An arginine on a loop of the target, a bacterial DUF4332 domain-containing protein, met three side chains of the starting 94-residue minibinder: an aspartate, a glutamate and a phenylalanine. Every structure and binding effect described here came from computation, not experiment.

Target sequence: MAKLSKIEGIGDSFAEKLKGAGITTIEKLLAEGATSQGRKEIAKKSKISEKLISKWVHHADLFRIKGIAGQKAELLEASGVDSVKTLAKSKPESLYTSMLQMNEKKNLVQRVPGMVQIQRWVETARKMPSVVK

Starting binder sequence: GEEDEDYLDEDDEEDIYNILTDANDEEIVDGYEKMDKEEKREVYRAARKEYREYKKYKTRKAKRKVYEKLFDKLVKAVRKWIRRMKKKGKFKSQ

Backbone model:
Amino acid sequence: MAKLSKIEGIGDSFAEKLKGAGITTIEKLLAEGATSQGRKEIAKKSKISEKLISKWVHHADLFRIKGIAGQKAELLEASGVDSVKTLAKSKPESLYTSMLQMNEKKNLVQRVPGMVQIQRWVETARKMPSVVK
Amino acid sequence: GEEDEDYLDEDDEEDIYNILTDANDEEIVDGYEKMDKEEKREVYRAARKEYREYKKYKTRKAKRKVYEKLFDKLVKAVRKWIRRMKKKGKFKSQ
Repeated sequence: MAKLSKIEGIGDSFAEKLKGAGITTIEKLLAEGATSQGRKEIAKKSKISEKLISKWVHHADLFRIKGIAGQKAELLEASGVDSVKTLAKSKPESLYTSMLQMNEKKNLVQRVPGMVQIQRWVETARKMPSVVK
Repeated sequence: GEEDEDYLDEDDEEDIYNILTDANDEEIVDGYEKMDKEEKREVYRAARKEYREYKKYKTRKAKRKVYEKLFDKLVKAVRKWIRRMKKKGKFKSQ
């Protein structure tokens, strides 16, 4: 079970608020936040904005792919890929170029993922069910 | 004790795996995944100081100070293991 702190931006204060709403793991955040109504309920119970809840649910979705973690999920989001569904539709070469350009601007990761890793992610994503609605 | 310092839980294994993906080299990642628990502990041990410092830092900027040394040590340890296994005929890239 993955701790909420693996998501960039979830510190102790936000983690406690999510715990109060019954959300203590990445897996539960994704399961309960998969629908728009679920995200609204989490936001209401936790007193965290629906915008932040949605962002974190999408990061939790990306975490379903091994090797995608907090900073890499943040870079993917900044590059226009915020879900496994969107990742599955990506052209690896275009995504790589976008990630290089975005990381040069924002310094989100120490090393931008290479073409082999991105191709592997896209292939994996294509075989996975869409979860976030 | 010092034996407690070598404990490697599943969260730490995942964190090290994610750092190793930065090598952009499937052989490194495949090698680490094929290791048993003690072999993964040996990889951790090779970079224990740097890993513990990395985990203490709270900010991205502070983590950068130790990241490259941590990464180099982890990759070196995995490559050493892969070379040994190739000599034994026990390793092939997928």

Each variant introduced mutations into the parent, the best binder up to that point.

## Variant 1: position 26

Glutamate 26 to valine replaced a helix 3 residue that lay against target Val116 and formed a salt bridge with target Arg120. Applied to the parent, the mutation was predicted to be roughly binding-neutral, and it was not kept. Valine still touched both residues, so nonpolar contact may have offset the lost charge pair.

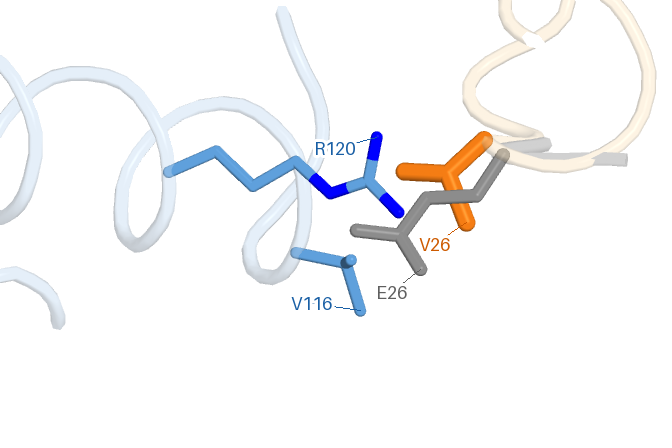
Glutamate 26 (gray, old) to valine (orange, new), with target Val116 and Arg120 (blue). Each close-up shows one of several predicted models, with close polar atoms joined by dashes; the text counts only contacts that most of the models share.

## Variant 2: position 29

Valine 29 to threonine altered a helix 3 residue that grazed target Arg120. The mutation strengthened the modelled interaction and was carried forward. Threonine remained peripheral, but elsewhere binder Asn18, Arg60 and Tyr67 gained contacts while Asn24 lost some, suggesting an indirect effect.

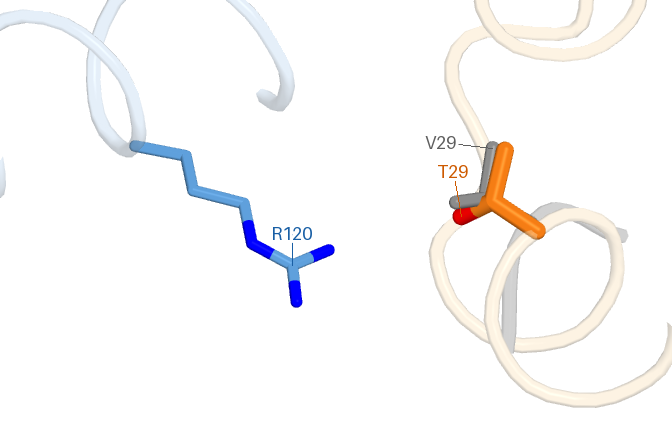
Valine 29 to threonine, with target Arg120.

## Variant 3: position 67

Tyrosine 67 to glutamine removed a helix 5 ring resting on target Gln110 and Arg111. Carrying it, the binder was predicted to be weaker than the parent, which was retained. Glutamine only brushed target Gln71 and Gln110, probably because it lacked the ring's broad surface.

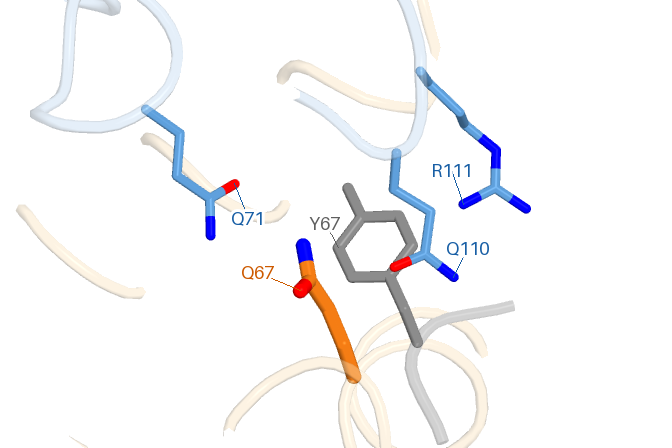
Tyrosine 67 to glutamine, with target Gln71, Gln110 and Arg111.

## Variant 4: positions 15 and 71

Aspartate 15 to isoleucine came with phenylalanine 71 to tryptophan. The aspartate, in helix 2, had paired with target Lys6, and the phenylalanine, in helix 5, had leaned on target Arg111. The predicted change in binding was a large decrease, and both were dropped. The binder could not be placed reliably, so lost charge and added bulk remained only possible causes.

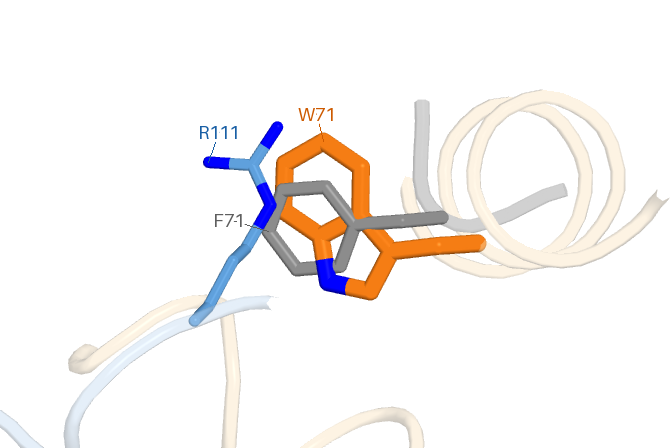
Phenylalanine 71 to tryptophan, with target Arg111.

## Variant 5: positions 27 and 86

Glutamate 27 to aspartate (helix 3) and lysine 86 to glutamate (helix 5) changed residues with no consistent target contact. Together they appeared to improve computed binding, and both were kept. Neither new residue engaged the target, leaving the gain unexplained by contacts.

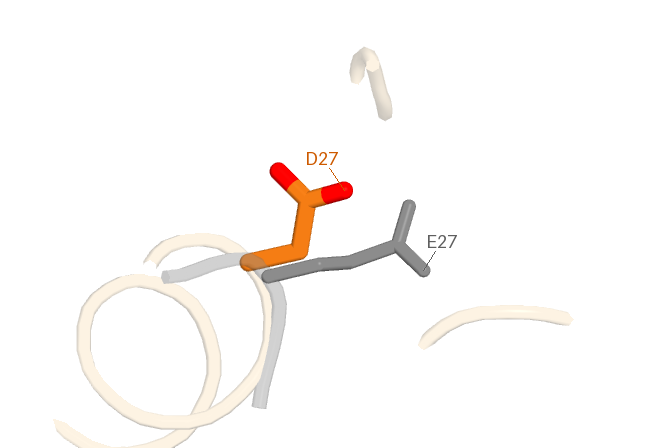
Glutamate 27 to aspartate, with no target residue near enough to show.

## Variant 6: position 26

Glutamate 26 to valine recurred in a parent whose glutamate touched target Val116 and Arg120 without a salt bridge. Applied here, the mutation was predicted to favor binding, and it was kept. Valine sat against target Arg120. Unlike in variant 1, there was no charge pair to lose, which may explain the difference.

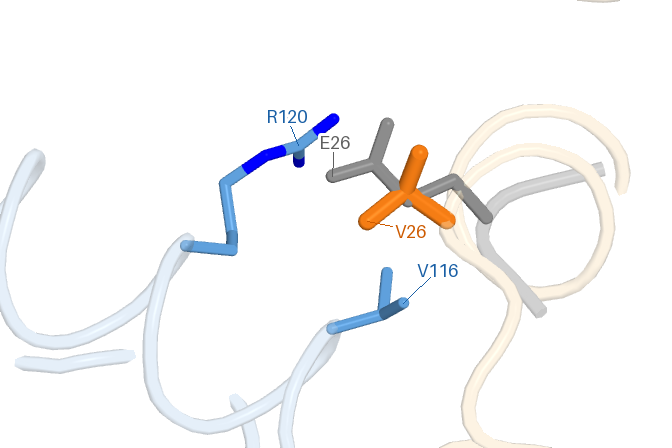
Glutamate 26 to valine, with target Val116 and Arg120.

## Variant 7: position 14

Glutamate 14 to aspartate shortened a helix 2 side chain paired with target Lys6. The mutation weakened the modelled interaction and was dropped. Aspartate paired with target Lys66 instead, and binder Arg60 lost a hydrogen bond to target Gln110. Reaching the original lysine probably took glutamate's extra length.

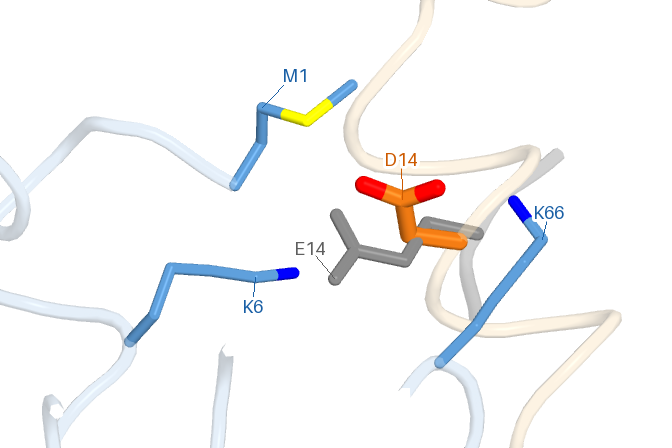
Glutamate 14 to aspartate, with target Met1, Lys6 and Lys66.

## Variant 8: position 60

Arginine 60 to tyrosine replaced a helix 5 residue that formed salt bridges with target Glu8 and Glu74 and also contacted Gln71, Leu108 and Gln110. Carrying tyrosine, the binder was expected to be weaker, so the parent stood. Tyrosine made hydrogen bonds with target Glu8 and Gln110, but these apparently did not compensate for both salt bridges.

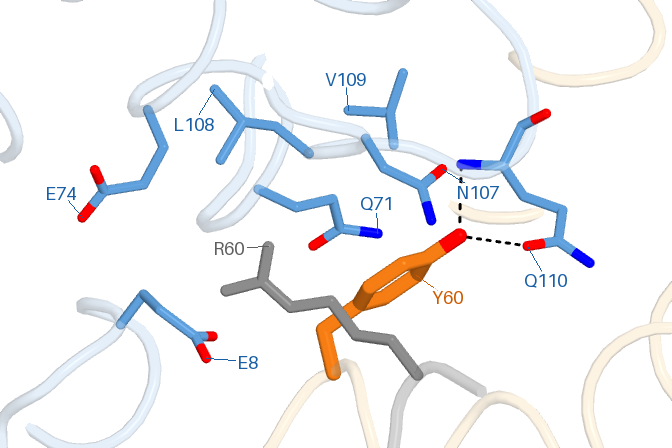
Arginine 60 to tyrosine, with target Glu8, Gln71, Glu74 and Asn107 through Gln110.

## Variant 9: positions 30 and 68

Aspartate 30 to glutamine (helix 3) and glutamate 68 to methionine (helix 5) replaced acids paired with target Arg120 and Arg111, respectively. Predicted binding showed a large decrease, and neither was kept. Glutamine had no lasting contact, and methionine only skimmed target Arg111. The lost salt bridges were the likely cause, though their shares could not be separated.

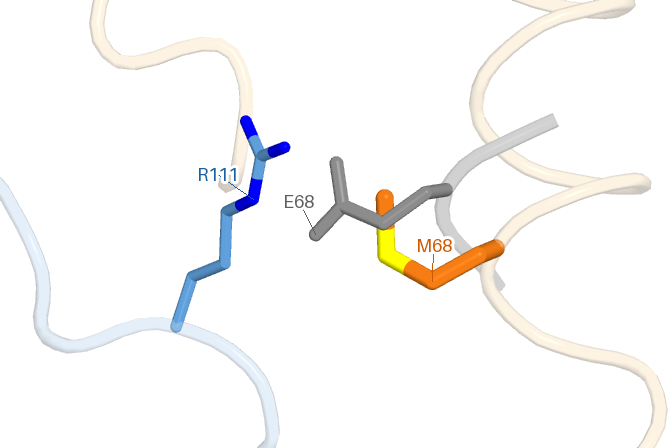
Glutamate 68 to methionine, with target Arg111.

## Variant 10: position 24

Asparagine 24 to glycine removed a loop side chain hydrogen-bonded to the backbone of target Met115, Val116 and Gln117. The mutation appeared to impair computed binding severely and was discarded. No dependable bound structure emerged. Glycine presumably gave up those bonds and may also have loosened the loop.

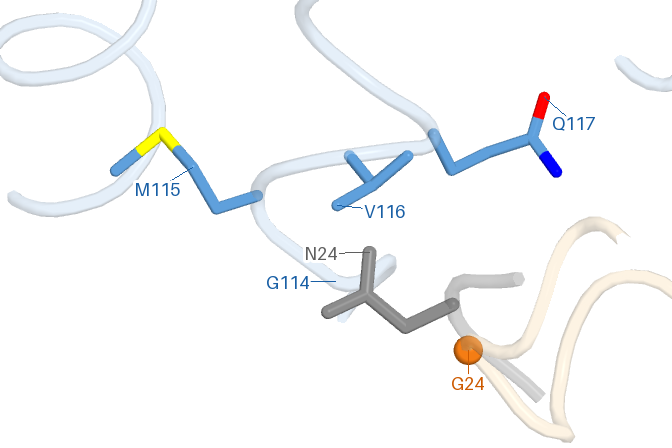
Asparagine 24 to glycine, with target Gly114 through Gln117.

## Variant 11: positions 28 and 33

Isoleucine 28 to leucine and glutamate 33 to aspartate both lay in helix 3, where the isoleucine had no stable target contact and the glutamate paired with target Lys66. Applied to the parent, they were predicted to favor binding, and both were kept. Aspartate preserved the salt bridge, leucine stayed off the interface, and binder Thr21 gained contact with target Trp121. A small shift in fit may have helped.

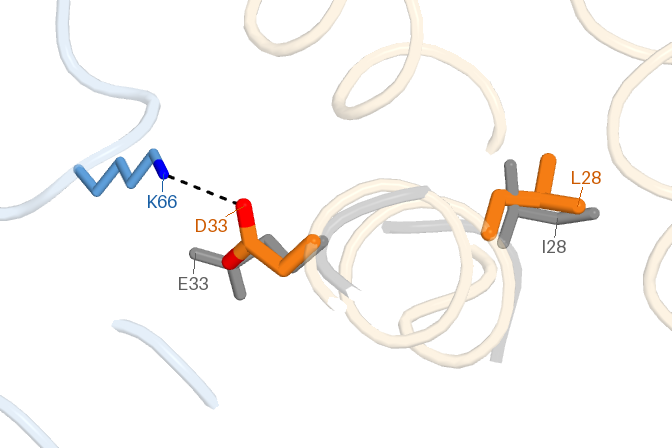
Glutamate 33 to aspartate and isoleucine 28 to leucine, with target Lys66.

## Variant 12: positions 17 and 71

Tyrosine 17 to glutamine removed a helix 2 ring lying on target Lys66 and Gly67, while phenylalanine 71 to leucine removed one on target Arg111. The pair weakened the modelled interaction and was dropped. Glutamine hardly reached target Lys66. Leucine still met target Arg111, but binder Tyr67 no longer did. Reduced aromatic surface at either site could have been responsible.

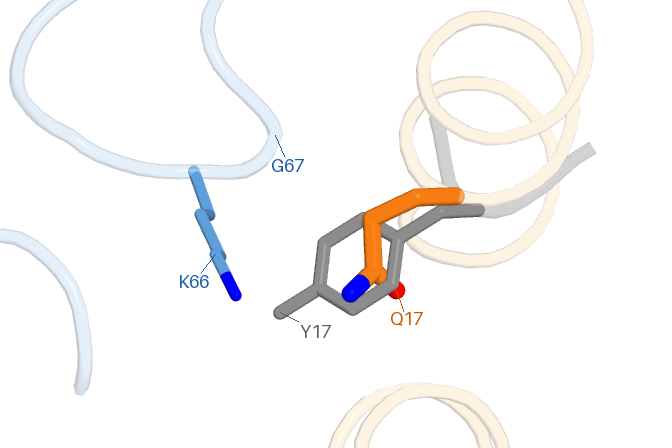
Tyrosine 17 to glutamine, with target Lys66 and Gly67.

## Variant 13: position 64

Arginine 64 to tyrosine changed a helix 5 residue in light contact with target Asn107, Val109 and Gln110. Carrying it, the binder was predicted to be far weaker, and the parent stayed. Tyrosine settled against target Gln110, binder Arg60 lost its hydrogen bond to that residue, and binder Thr21 left target Trp121. These modest changes did not explain so large a drop.

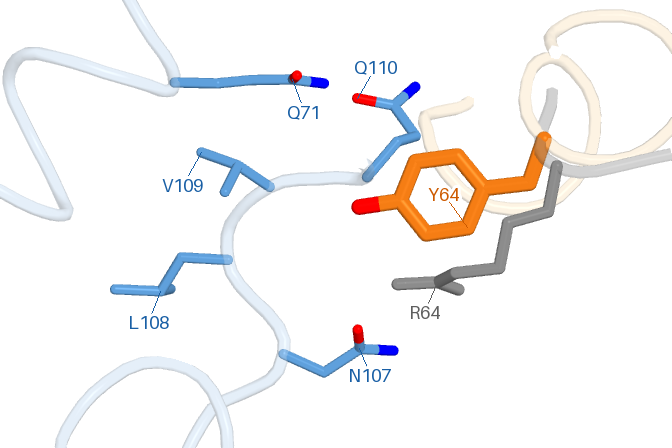
Arginine 64 to tyrosine, with target Gln71 and Asn107 through Gln110.

## Variant 14: position 94

Glutamine 94 to lysine changed the binder's C-terminal residue, which grazed target Arg120. The predicted change in binding was essentially none, and the mutation was not kept. Lysine brought a positive charge near that arginine, perhaps tolerated because chain ends move easily.

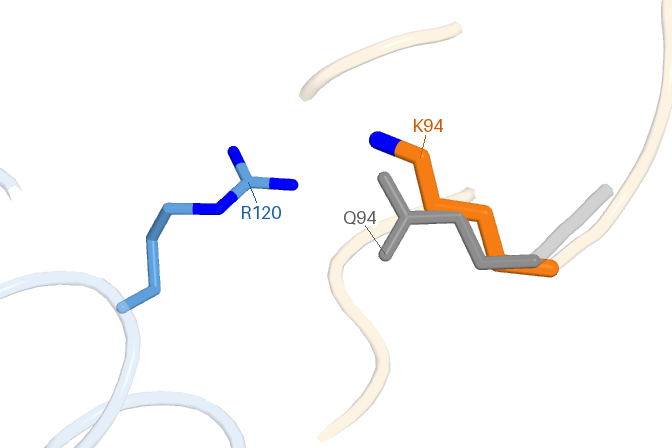
Glutamine 94 to lysine, with target Arg120.

## Variant 15: positions 18 and 60

Asparagine 18 to leucine came with arginine 60 to methionine. The asparagine, in helix 2, had contacted target Gly67 and Lys72, while the arginine had bridged target Glu8 and Glu74. Together they appeared to impair computed binding greatly and were discarded. Leucine touched target Gly67 and Ala69 without the hydrogen bond to Lys72, and methionine retained only target Gln71. The lost salt bridges probably contributed, as in variant 8, though leucine may also have hurt.

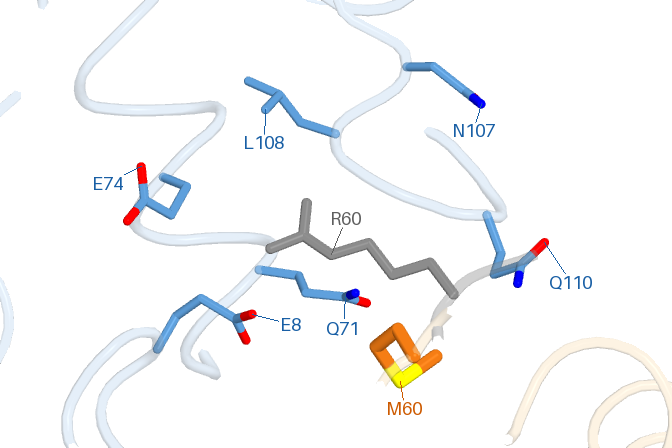
Arginine 60 to methionine, with target residues including Glu8, Gln71 and Glu74.

## Variant 16: positions 24 and 33

Asparagine 24 to aspartate altered the residue bonded to the backbone of target Met115 through Gln117, and aspartate 33 to glutamate restored the longer partner of target Lys66. Applied to the parent, the pair was predicted to disfavor binding and was dropped. Both positions kept their polar contacts, but binder Thr21 lost target Trp121. This mirrored variant 11 and hinted that length at position 33 mattered, although neither variant isolated it.

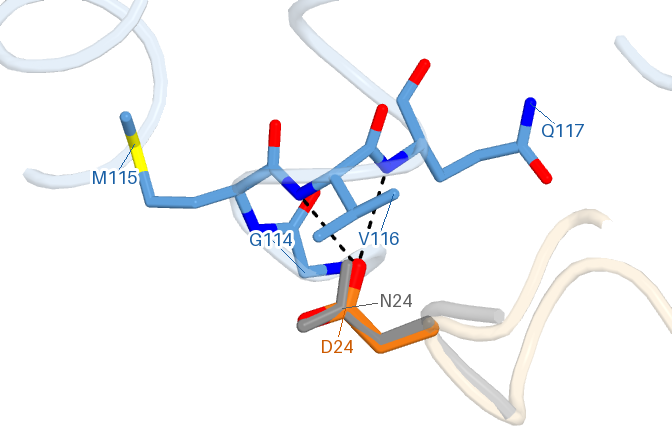
Asparagine 24 to aspartate, with target Gly114 through Gln117.

## The resulting binder

Variant 11 was the best design, with a confidently modelled interface and far better predicted binding than the start. It carried glutamate 26 to valine, glutamate 27 to aspartate, isoleucine 28 to leucine, valine 29 to threonine, glutamate 33 to aspartate and lysine 86 to glutamate.

Final binder sequence: GEEDEDYLDEDDEEDIYNILTDANDVDLTDGYDKMDKEEKREVYRAARKEYREYKKYKTRKAKRKVYEKLFDKLVKAVRKWIRRMEKKGKFKSQ

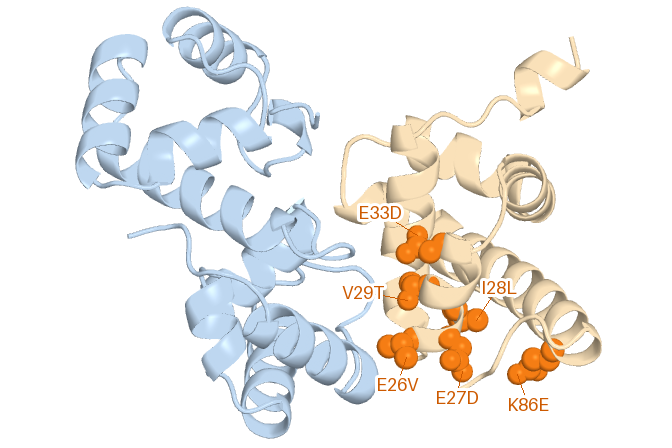
The final complex, with the target pale blue, the binder pale orange and side chains differing from the start as orange spheres.

## What the target wanted

The predictions favored acids facing the target's basic residues: binder Glu14 at Lys6, Asp30 at Arg120, Asp33 at Lys66 and Glu68 at Arg111. They also favored arginine at binder position 60 for target Glu8 and Glu74, and asparagine at 24 for the backbone of target Met115 through Gln117. Packing in the best model came from binder Tyr17 on target Lys66, binder Tyr67 and Phe71 on target Arg111, and binder Val26 on target Arg120.

The predictions argued against neutralizing these charge pairs, shortening binder Glu14, removing the Asn24 side chain, trading away the aromatic rings or putting tyrosine in place of Arg64. The evidence for binder positions 17, 30, 33, 68 and 71 came only from paired mutations, so those preferences were less certain.